# Shaping a nanobody interface on a bacterial multi-ubiquitin domain protein

The starting design was a 124-residue nanobody, modelled with its CDR3 lying along an exposed strand of a bacterial multi-ubiquitin domain-containing protein. All structures and binding outcomes here came from computational prediction, not from measurement.

Target sequence: MNVEAKQSDHGAAVAELAGQKFFINIEGQEYLWNKPTITVQEIRQLGNLPTDMPVVCEDVEGRERTLAEDEIVTIKPGHRHGRAPKYKRG

Starting nanobody: QVQLQESGGGLVQAGGSLRLSCAASGRTFSLDAMGWFRQAPGKEREFVAAVKWSSGSTHYADSVKGRFTISRDNAKNTVFLQMNSLKPEDTAVYYCAGLALPKGFPGSVLIMYWGKGTQVTVSS

Predicted structure:
Amino acid sequence: MNVEAKQSDHGAAVAELAGQKFFINIEGQEYLWNKPTITVQEIRQLGNLPTDMPVVCEDVEGRERTLAEDEIVTIKPGHRHGRAPKYKRG
Amino acid sequence: QVQLQESGGGLVQAGGSLRLSCAASGRTFSLDAMGWFRQAPGKEREFVAAVKWSSGSTHYADSVKGRFTISRDNAKNTVFLQMNSLKPEDTAVYYCAGLALPKGFPGSVLIMYWGKGTQVTVSS
Repeated sequence: MNVEAKQSDHGAAVAELAGQKFFINIEGQEYLWNKPTITVQEIRQLGNLPTDMPVVCEDVEGRERTLAEDEIVTIKPGHRHGRAPKYKRG
Repeated sequence: QVQLQESGGGLVQAGGSLRLSCAASGRTFSLDAMGWFRQAPGKEREFVAAVKWSSGSTHYADSVKGRFTISRDNAKNTVFLQMNSLKPEDTAVYYCAGLALPKGFPGSVLIMYWGKGTQVTVSS
């Protein structure tokens, strides 16, 4: 019996997103994401990362892993994401 | 760049009140909302309250509804959190947050800008 338009917030994204707990760090900038997973393409778009460099994930122990381009990333607390340095041991 | 400065934290007895303030400076025109998050030891950071900059609409976590009120100064980039009926469970570091909606991702992500945090301790 809810035929009236839902008068959810006209900035529903702010209220709904603020209640989520999926914080992702991309090149030092923190984002609050709307779901527990994010694609590598989405990481590139959010962080404005160059398409010709690999995207890496650094875990809480500082270990880096290069993400596959078709990978769906599970967001984990403390993990950081960014472009791989062209010349760097990590 | 957005800078956020919190004030007003401290020690208070259960049942007491505190008022937190947060002033935003820098590129504040990029913000869509401001608000408060908190983090207690051993727990995940959690949302407390937010106010939309354009409309003044307010939003609260269920755990604080009826006890906390967020407000803003009409003439300044400042928000306040009035915390009444405080409980020991409210003990946490309270972070002011600037919230921005990036273009190209409507409804899916917020860019987060954080203050340094202010400690609120509620003793029994």

Numbering is sequential along each chain rather than following an antibody scheme. In CDR3, S108, L110 and M112 formed backbone hydrogen bonds with the target's N34, L32 and E30, respectively. Framework residues F37 and F47 rested on the target's helical A18, and CDR2 reached target G11 and A15. Each variant was built from the working design, the best so far, and compared with it.

## The CDR3 strand and its flanks

The first variant was K52->R + S108->V + L110->Y. K52 had touched target G11, S108 had lain against target W33, and L110 had packed on target L17 and L32. The predicted effect was strongly negative, and no reliable pose emerged. Tyrosine may have been too bulky for the leucine's site, though the other edits could have contributed.

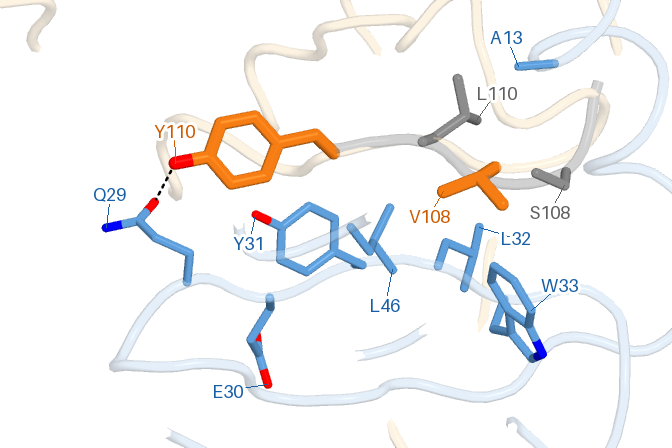
L110->Y and S108->V near target L32 and W33, with old side chains gray, new ones orange and target residues blue. In every panel, a dashed line is a polar contact in that particular model; a bond that most other predictions lack is treated as absent in the text.

F105->N + S108->N + L110->N put asparagine at the same two strand positions and at F105, which had covered target W33, Q45 and L46. This variant was predicted to bind far more weakly and could not be placed with confidence. Small amides probably made poor substitutes for the hydrophobic phenylalanine and leucine.

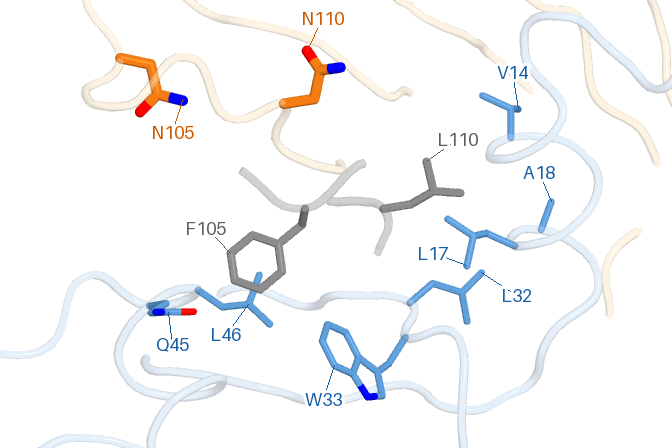
L110->N and F105->N, overlaid on the earlier pose, with target L17, L32, W33 and L46.

In S55->R + G107->D + I111->W, the serine had lacked a steady contact, the glycine had grazed target A13, L17 and N34, and the isoleucine had packed on target Q29 and Y31. The combination was computed to be highly unfavorable. With the pose uncertain, crowding by the larger side chains is only a guess.

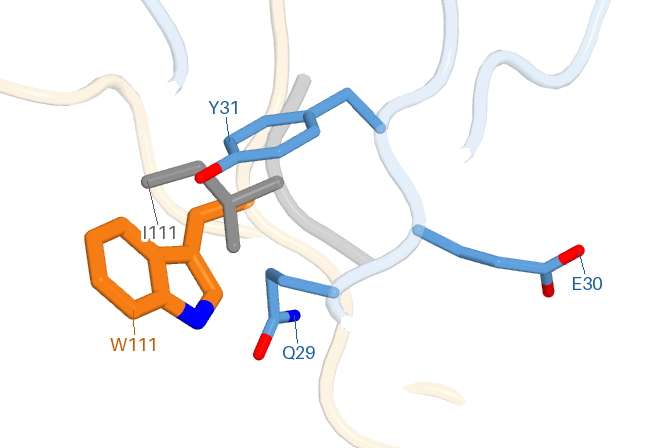
I111->W beside target Q29, E30 and Y31.

F105->E + I111->Q replaced the ring over target W33 and L46 and the isoleucine against target Y31. Together they were predicted to diminish binding sharply, leaving no dependable model of the complex. Both edits put polar groups on largely nonpolar surfaces, and the glutamate may also have been repelled by target E42.

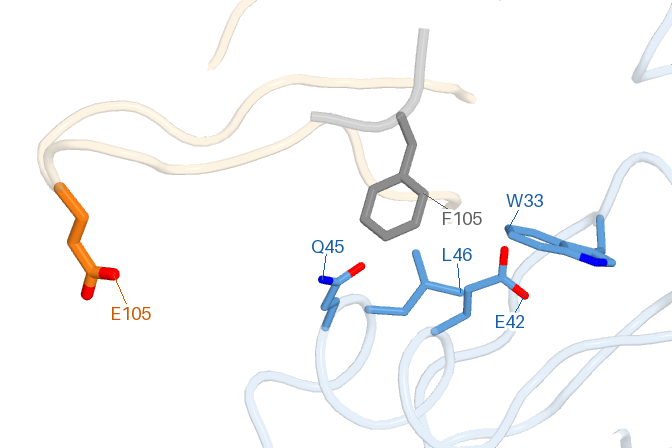
F105->E, superimposed on the earlier pose, near target W33, E42, Q45 and L46.

S108->G + V109->A trimmed the serine on target W33 and the valine that had touched target Y31, W33 and L46. The predicted effect was positive, and this became the working design. G108 kept the backbone bond to target N34, while A109 still met target W33 and L46. The binder's P102 gained contact with target L46, and its F37 left target L32. Less bulk may have let the loop settle closer, but neither edit was tested alone.

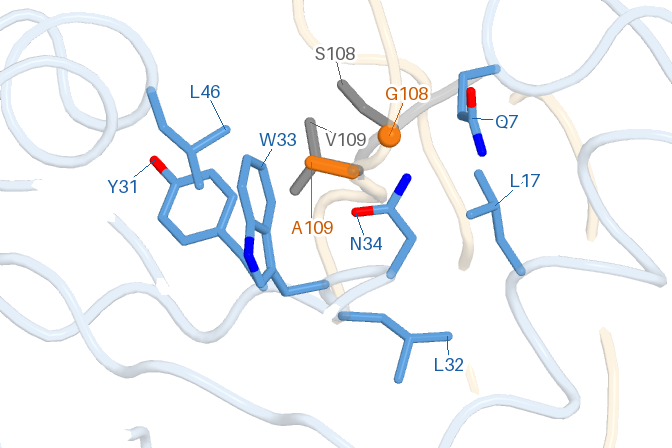
V109->A and S108->G with target Y31, W33, N34 and L46.

Earlier in CDR3 came L101->V + P102->S. The leucine had only brushed target H10, and the proline now rested on target L46. The pair was predicted to bind much more weakly, with no well-defined pose. Losing the proline plausibly removed both a nonpolar contact and a restraint on the loop's shape.

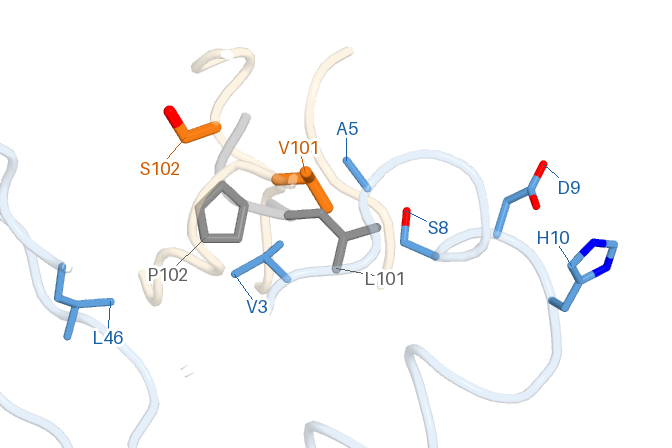
L101->V and P102->S with target H10 and L46.

I111->R + M112->T changed the far end of the strand, where I111 had lain on target Q29 and Y31, and M112 on target E30, Y31 and L32. The edits were computed to be very unfavorable, and the nanobody's placement became uncertain. Threonine could in principle make the same backbone bonds, so lost side-chain packing at either position seems the likelier cause.

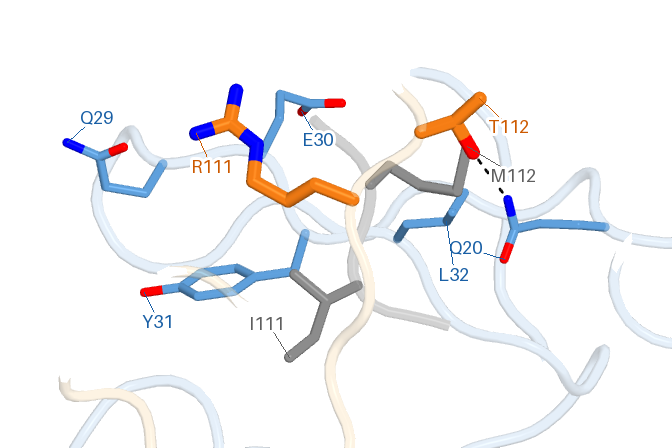
M112->T and I111->R along target Q29 to L32.

L110->R + I111->G removed the leucine against target L17 and L32 and the isoleucine against target Q29 and Y31. The predicted effect was negative by a wide margin. R110 kept the backbone bond and formed a salt bridge with target E16, but G111 scarcely reached the target. The pose shifted, parting P102 from target L46 and F105 from target W33. The new charge pair apparently could not repay the lost hydrophobic packing.

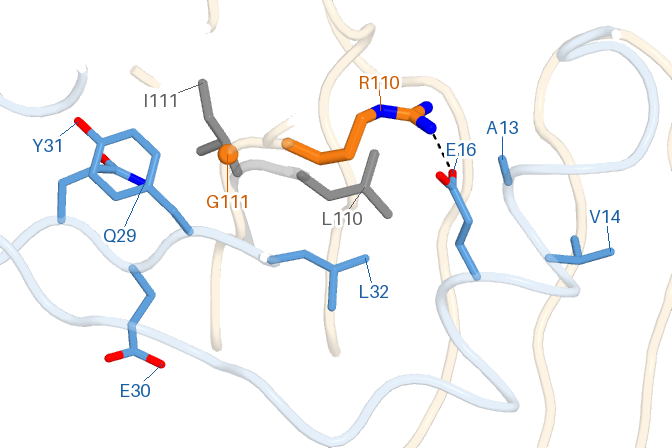
L110->R and I111->G with target E16, Q29, Y31 and L32.

## The target's V14 helix and W33 patch

K52->E + L101->R + G108->K altered a lysine on target G11, a leucine grazing target H10, and the glycine bonded to target N34. The set was predicted to boost binding, and all three edits were carried forward. E52 packed on target V14, which R101 touched lightly. K108 retained the backbone bond and lay across target W33 and N34. Lysine's long hydrocarbon stem suits an aromatic surface, which may explain part of the gain, although no edit was isolated.

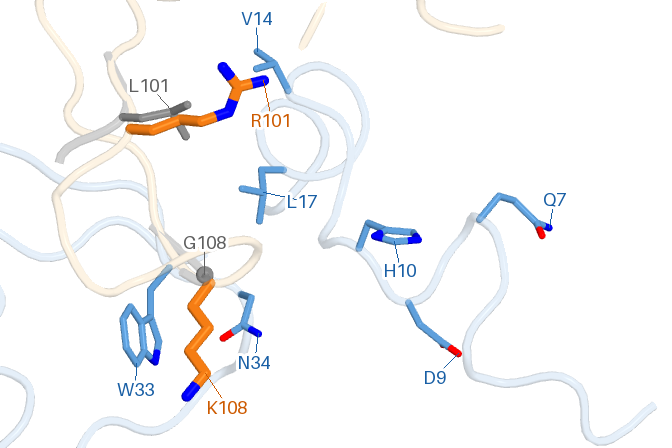
G108->K and L101->R with target H10, V14, W33 and N34.

R101->L + F105->S restored the original leucine where arginine had skimmed target V14, and removed the ring from target W33, Q45 and L46. Binding was predicted to be far weaker, and no convincing pose was found. Since earlier working designs had accommodated L101, the missing phenylalanine is the stronger suspect.

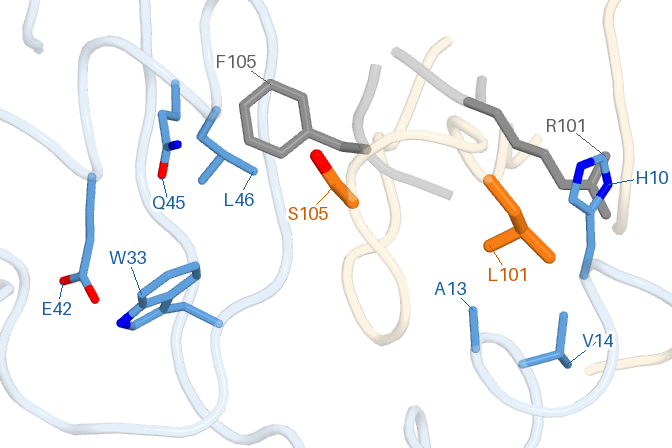
R101->L and F105->S with target V14, W33, Q45 and L46.

H59->L + R101->M + K108->L made three positions hydrophobic. They had touched target A15, V14 and the W33/N34 pair, respectively. This was computed to be unfavorable. L59 packed on target V14, L17 and A18, M101 bonded to the backbone of target A12, and L108 met target Y31, W33 and L46. However, the pose moved, position 108 lost its bond to target N34, and P102 left target L46. The added nonpolar contacts may have come at the expense of the loop's seating.

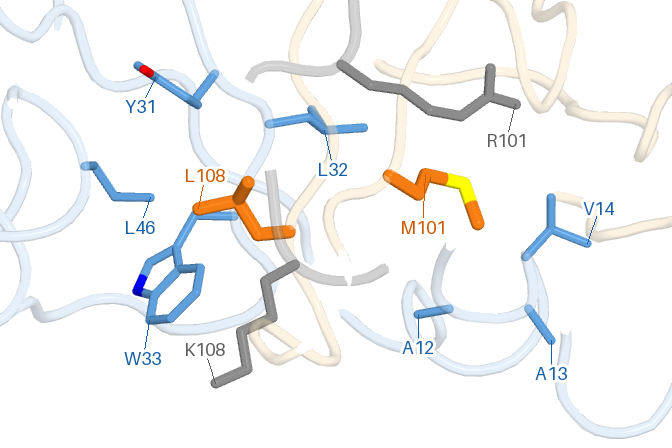
K108->L and R101->M with target A12, V14, Y31, W33 and L46.

Next was A109->I + L110->F + Y113->F. A109 had sat on target W33, L110 between target V14, L17 and L32, and Y113 just within reach of target Q29. The edits were predicted to diminish binding greatly. I109 still touched target W33, F110 kept its backbone bond but packed only on target L17, and F113 made no lasting contact. The nanobody shifted, breaking K108's bond to target N34, perhaps because the enlarged side chains wedged the strand out of place.

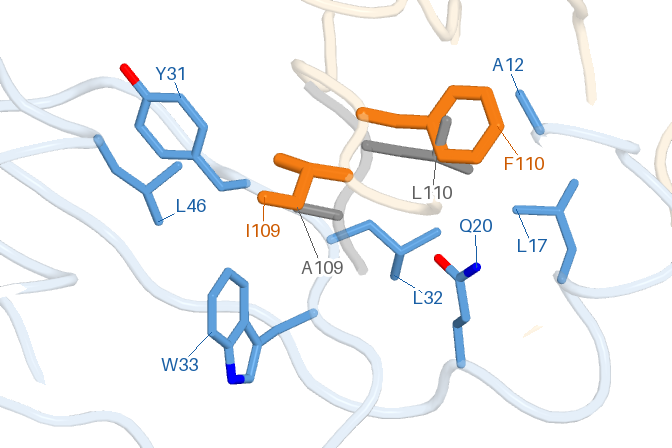
L110->F and A109->I with target L17, L32 and W33.

P102->V + G107->L replaced the proline on target L46 and the glycine that had skirted target G11, A12, L17 and N34. The variant was predicted to bind more weakly. V102 packed on target Y31 and L46, and L107 on target A13, so the contacts do not explain the decline. Proline and glycine have unusual backbone preferences, which this loop may have relied on.

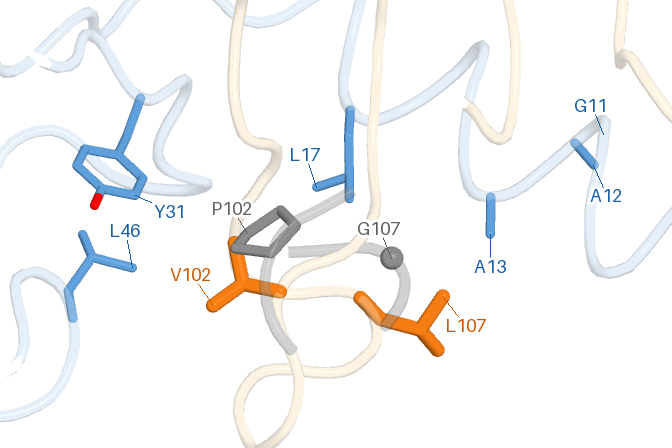
G107->L and P102->V with target A13, Y31 and L46.

F105->W + L110->F enlarged the side chain over target W33, Q45 and L46 and the one among target V14, L17 and L32. The predicted effect was heavily negative. W105 kept the old contacts and added target E42, whereas F110 packed on target A13 and L32. The pose shifted, and K108 lost both its packing on target W33 and its bond to target N34. That bond had also broken in the earlier F110 variant, suggesting that the ring fitted poorly.

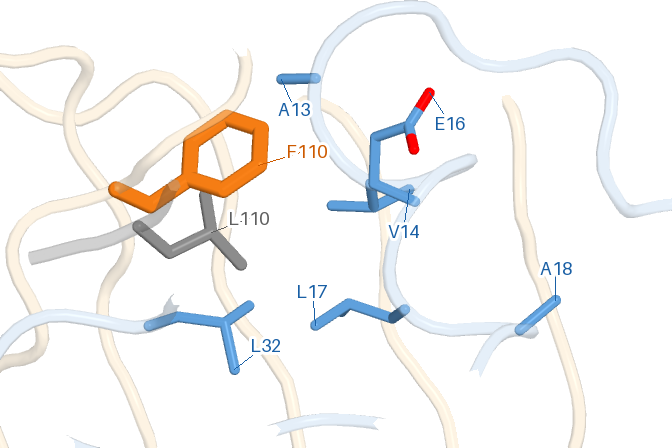
L110->F among target A13, V14, L17 and L32.

## Polarity around the target's V14 and W33

E52->D + A109->K + Y113->K shortened the glutamate on target V14 and put lysines where alanine had met target W33 and tyrosine had brushed target Q29. The result was computed to be deeply unfavorable, without a trustworthy pose. A long, charged side chain may not have fitted at 109, but the other edits cannot be excluded.

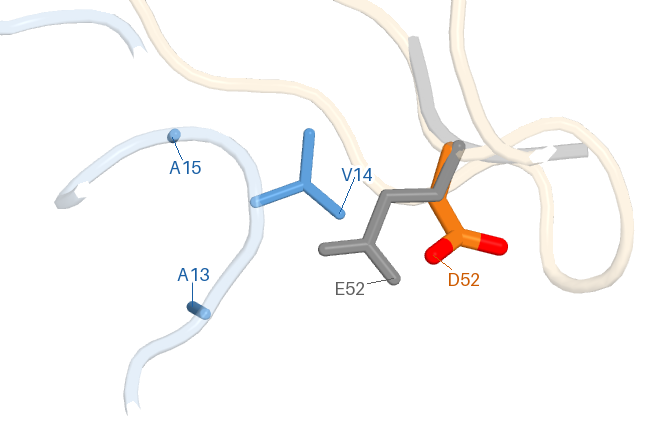
E52->D, laid over the earlier pose, beside target A13, V14 and A15.

L99->R + A109->E placed charges at two CDR3 positions that had packed on target V14 and W33, respectively. These edits were predicted to diminish binding severely, and the model could not settle on a pose. The cost of burying charged groups against nonpolar side chains is a likely explanation.

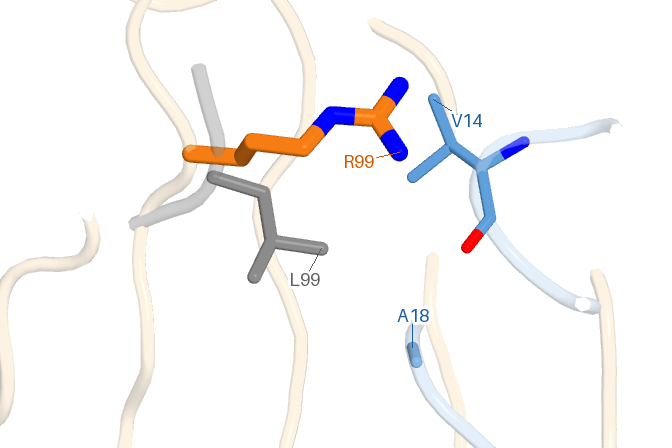
L99->R, shown on the earlier pose, near target V14 and A18.

E52->L + K108->N exchanged the glutamate on target V14 and the lysine across target W33 and N34. This variant was predicted to bind considerably more weakly. L52 still packed on target V14. N108 touched target N34 but lost the backbone bond to it, along with the packing on target W33. Those losses point toward position 108, although removing the charge at 52 may also have mattered.

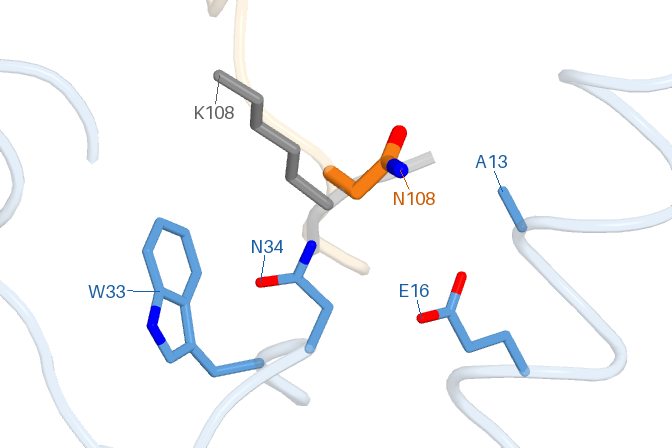
K108->N beside target W33 and N34.

## The whole interface

The best design overall carried K52->E + L101->R + S108->K + V109->A. It had a confidently modelled interface and was predicted to bind much more tightly than the starting nanobody.

Final nanobody: QVQLQESGGGLVQAGGSLRLSCAASGRTFSLDAMGWFRQAPGKEREFVAAVEWSSGSTHYADSVKGRFTISRDNAKNTVFLQMNSLKPEDTAVYYCAGLARPKGFPGKALIMYWGKGTQVTVSS

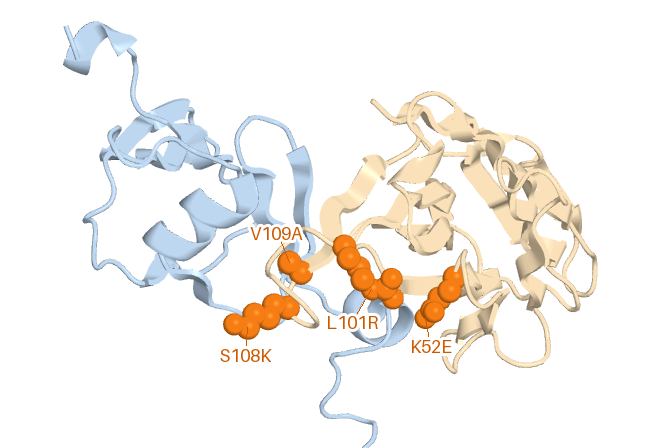
The final complex, with the target pale blue, the binder pale orange and side chains that differ from the start as orange spheres.

Because edits always came in groups, preferences at single positions remain inferences. The predictions favored a CDR3 strand with backbone bonds from binder positions 108, 110 and 112 to target N34, L32 and E30. Along it they favored lysine at 108 over target W33, a small alanine at 109, leucine at 110 among target V14, L17 and L32, and hydrophobic I111 and M112 against the target strand.

Around that strand, the favored design kept F105 on target W33, Q45 and L46, P102 on target L46, and glycine at 107. E52 and L99 met target V14, with R101 at the margin. Framework F37 and F47 covered target A18, and W114 met target F23 and E30, though these were never varied.

The predictions argued against aromatic or polar residues at 110, polar ones at 105 and 111, and bulk or charge at 109. New contacts, even a salt bridge, did not improve predicted binding when they came with a shifted pose.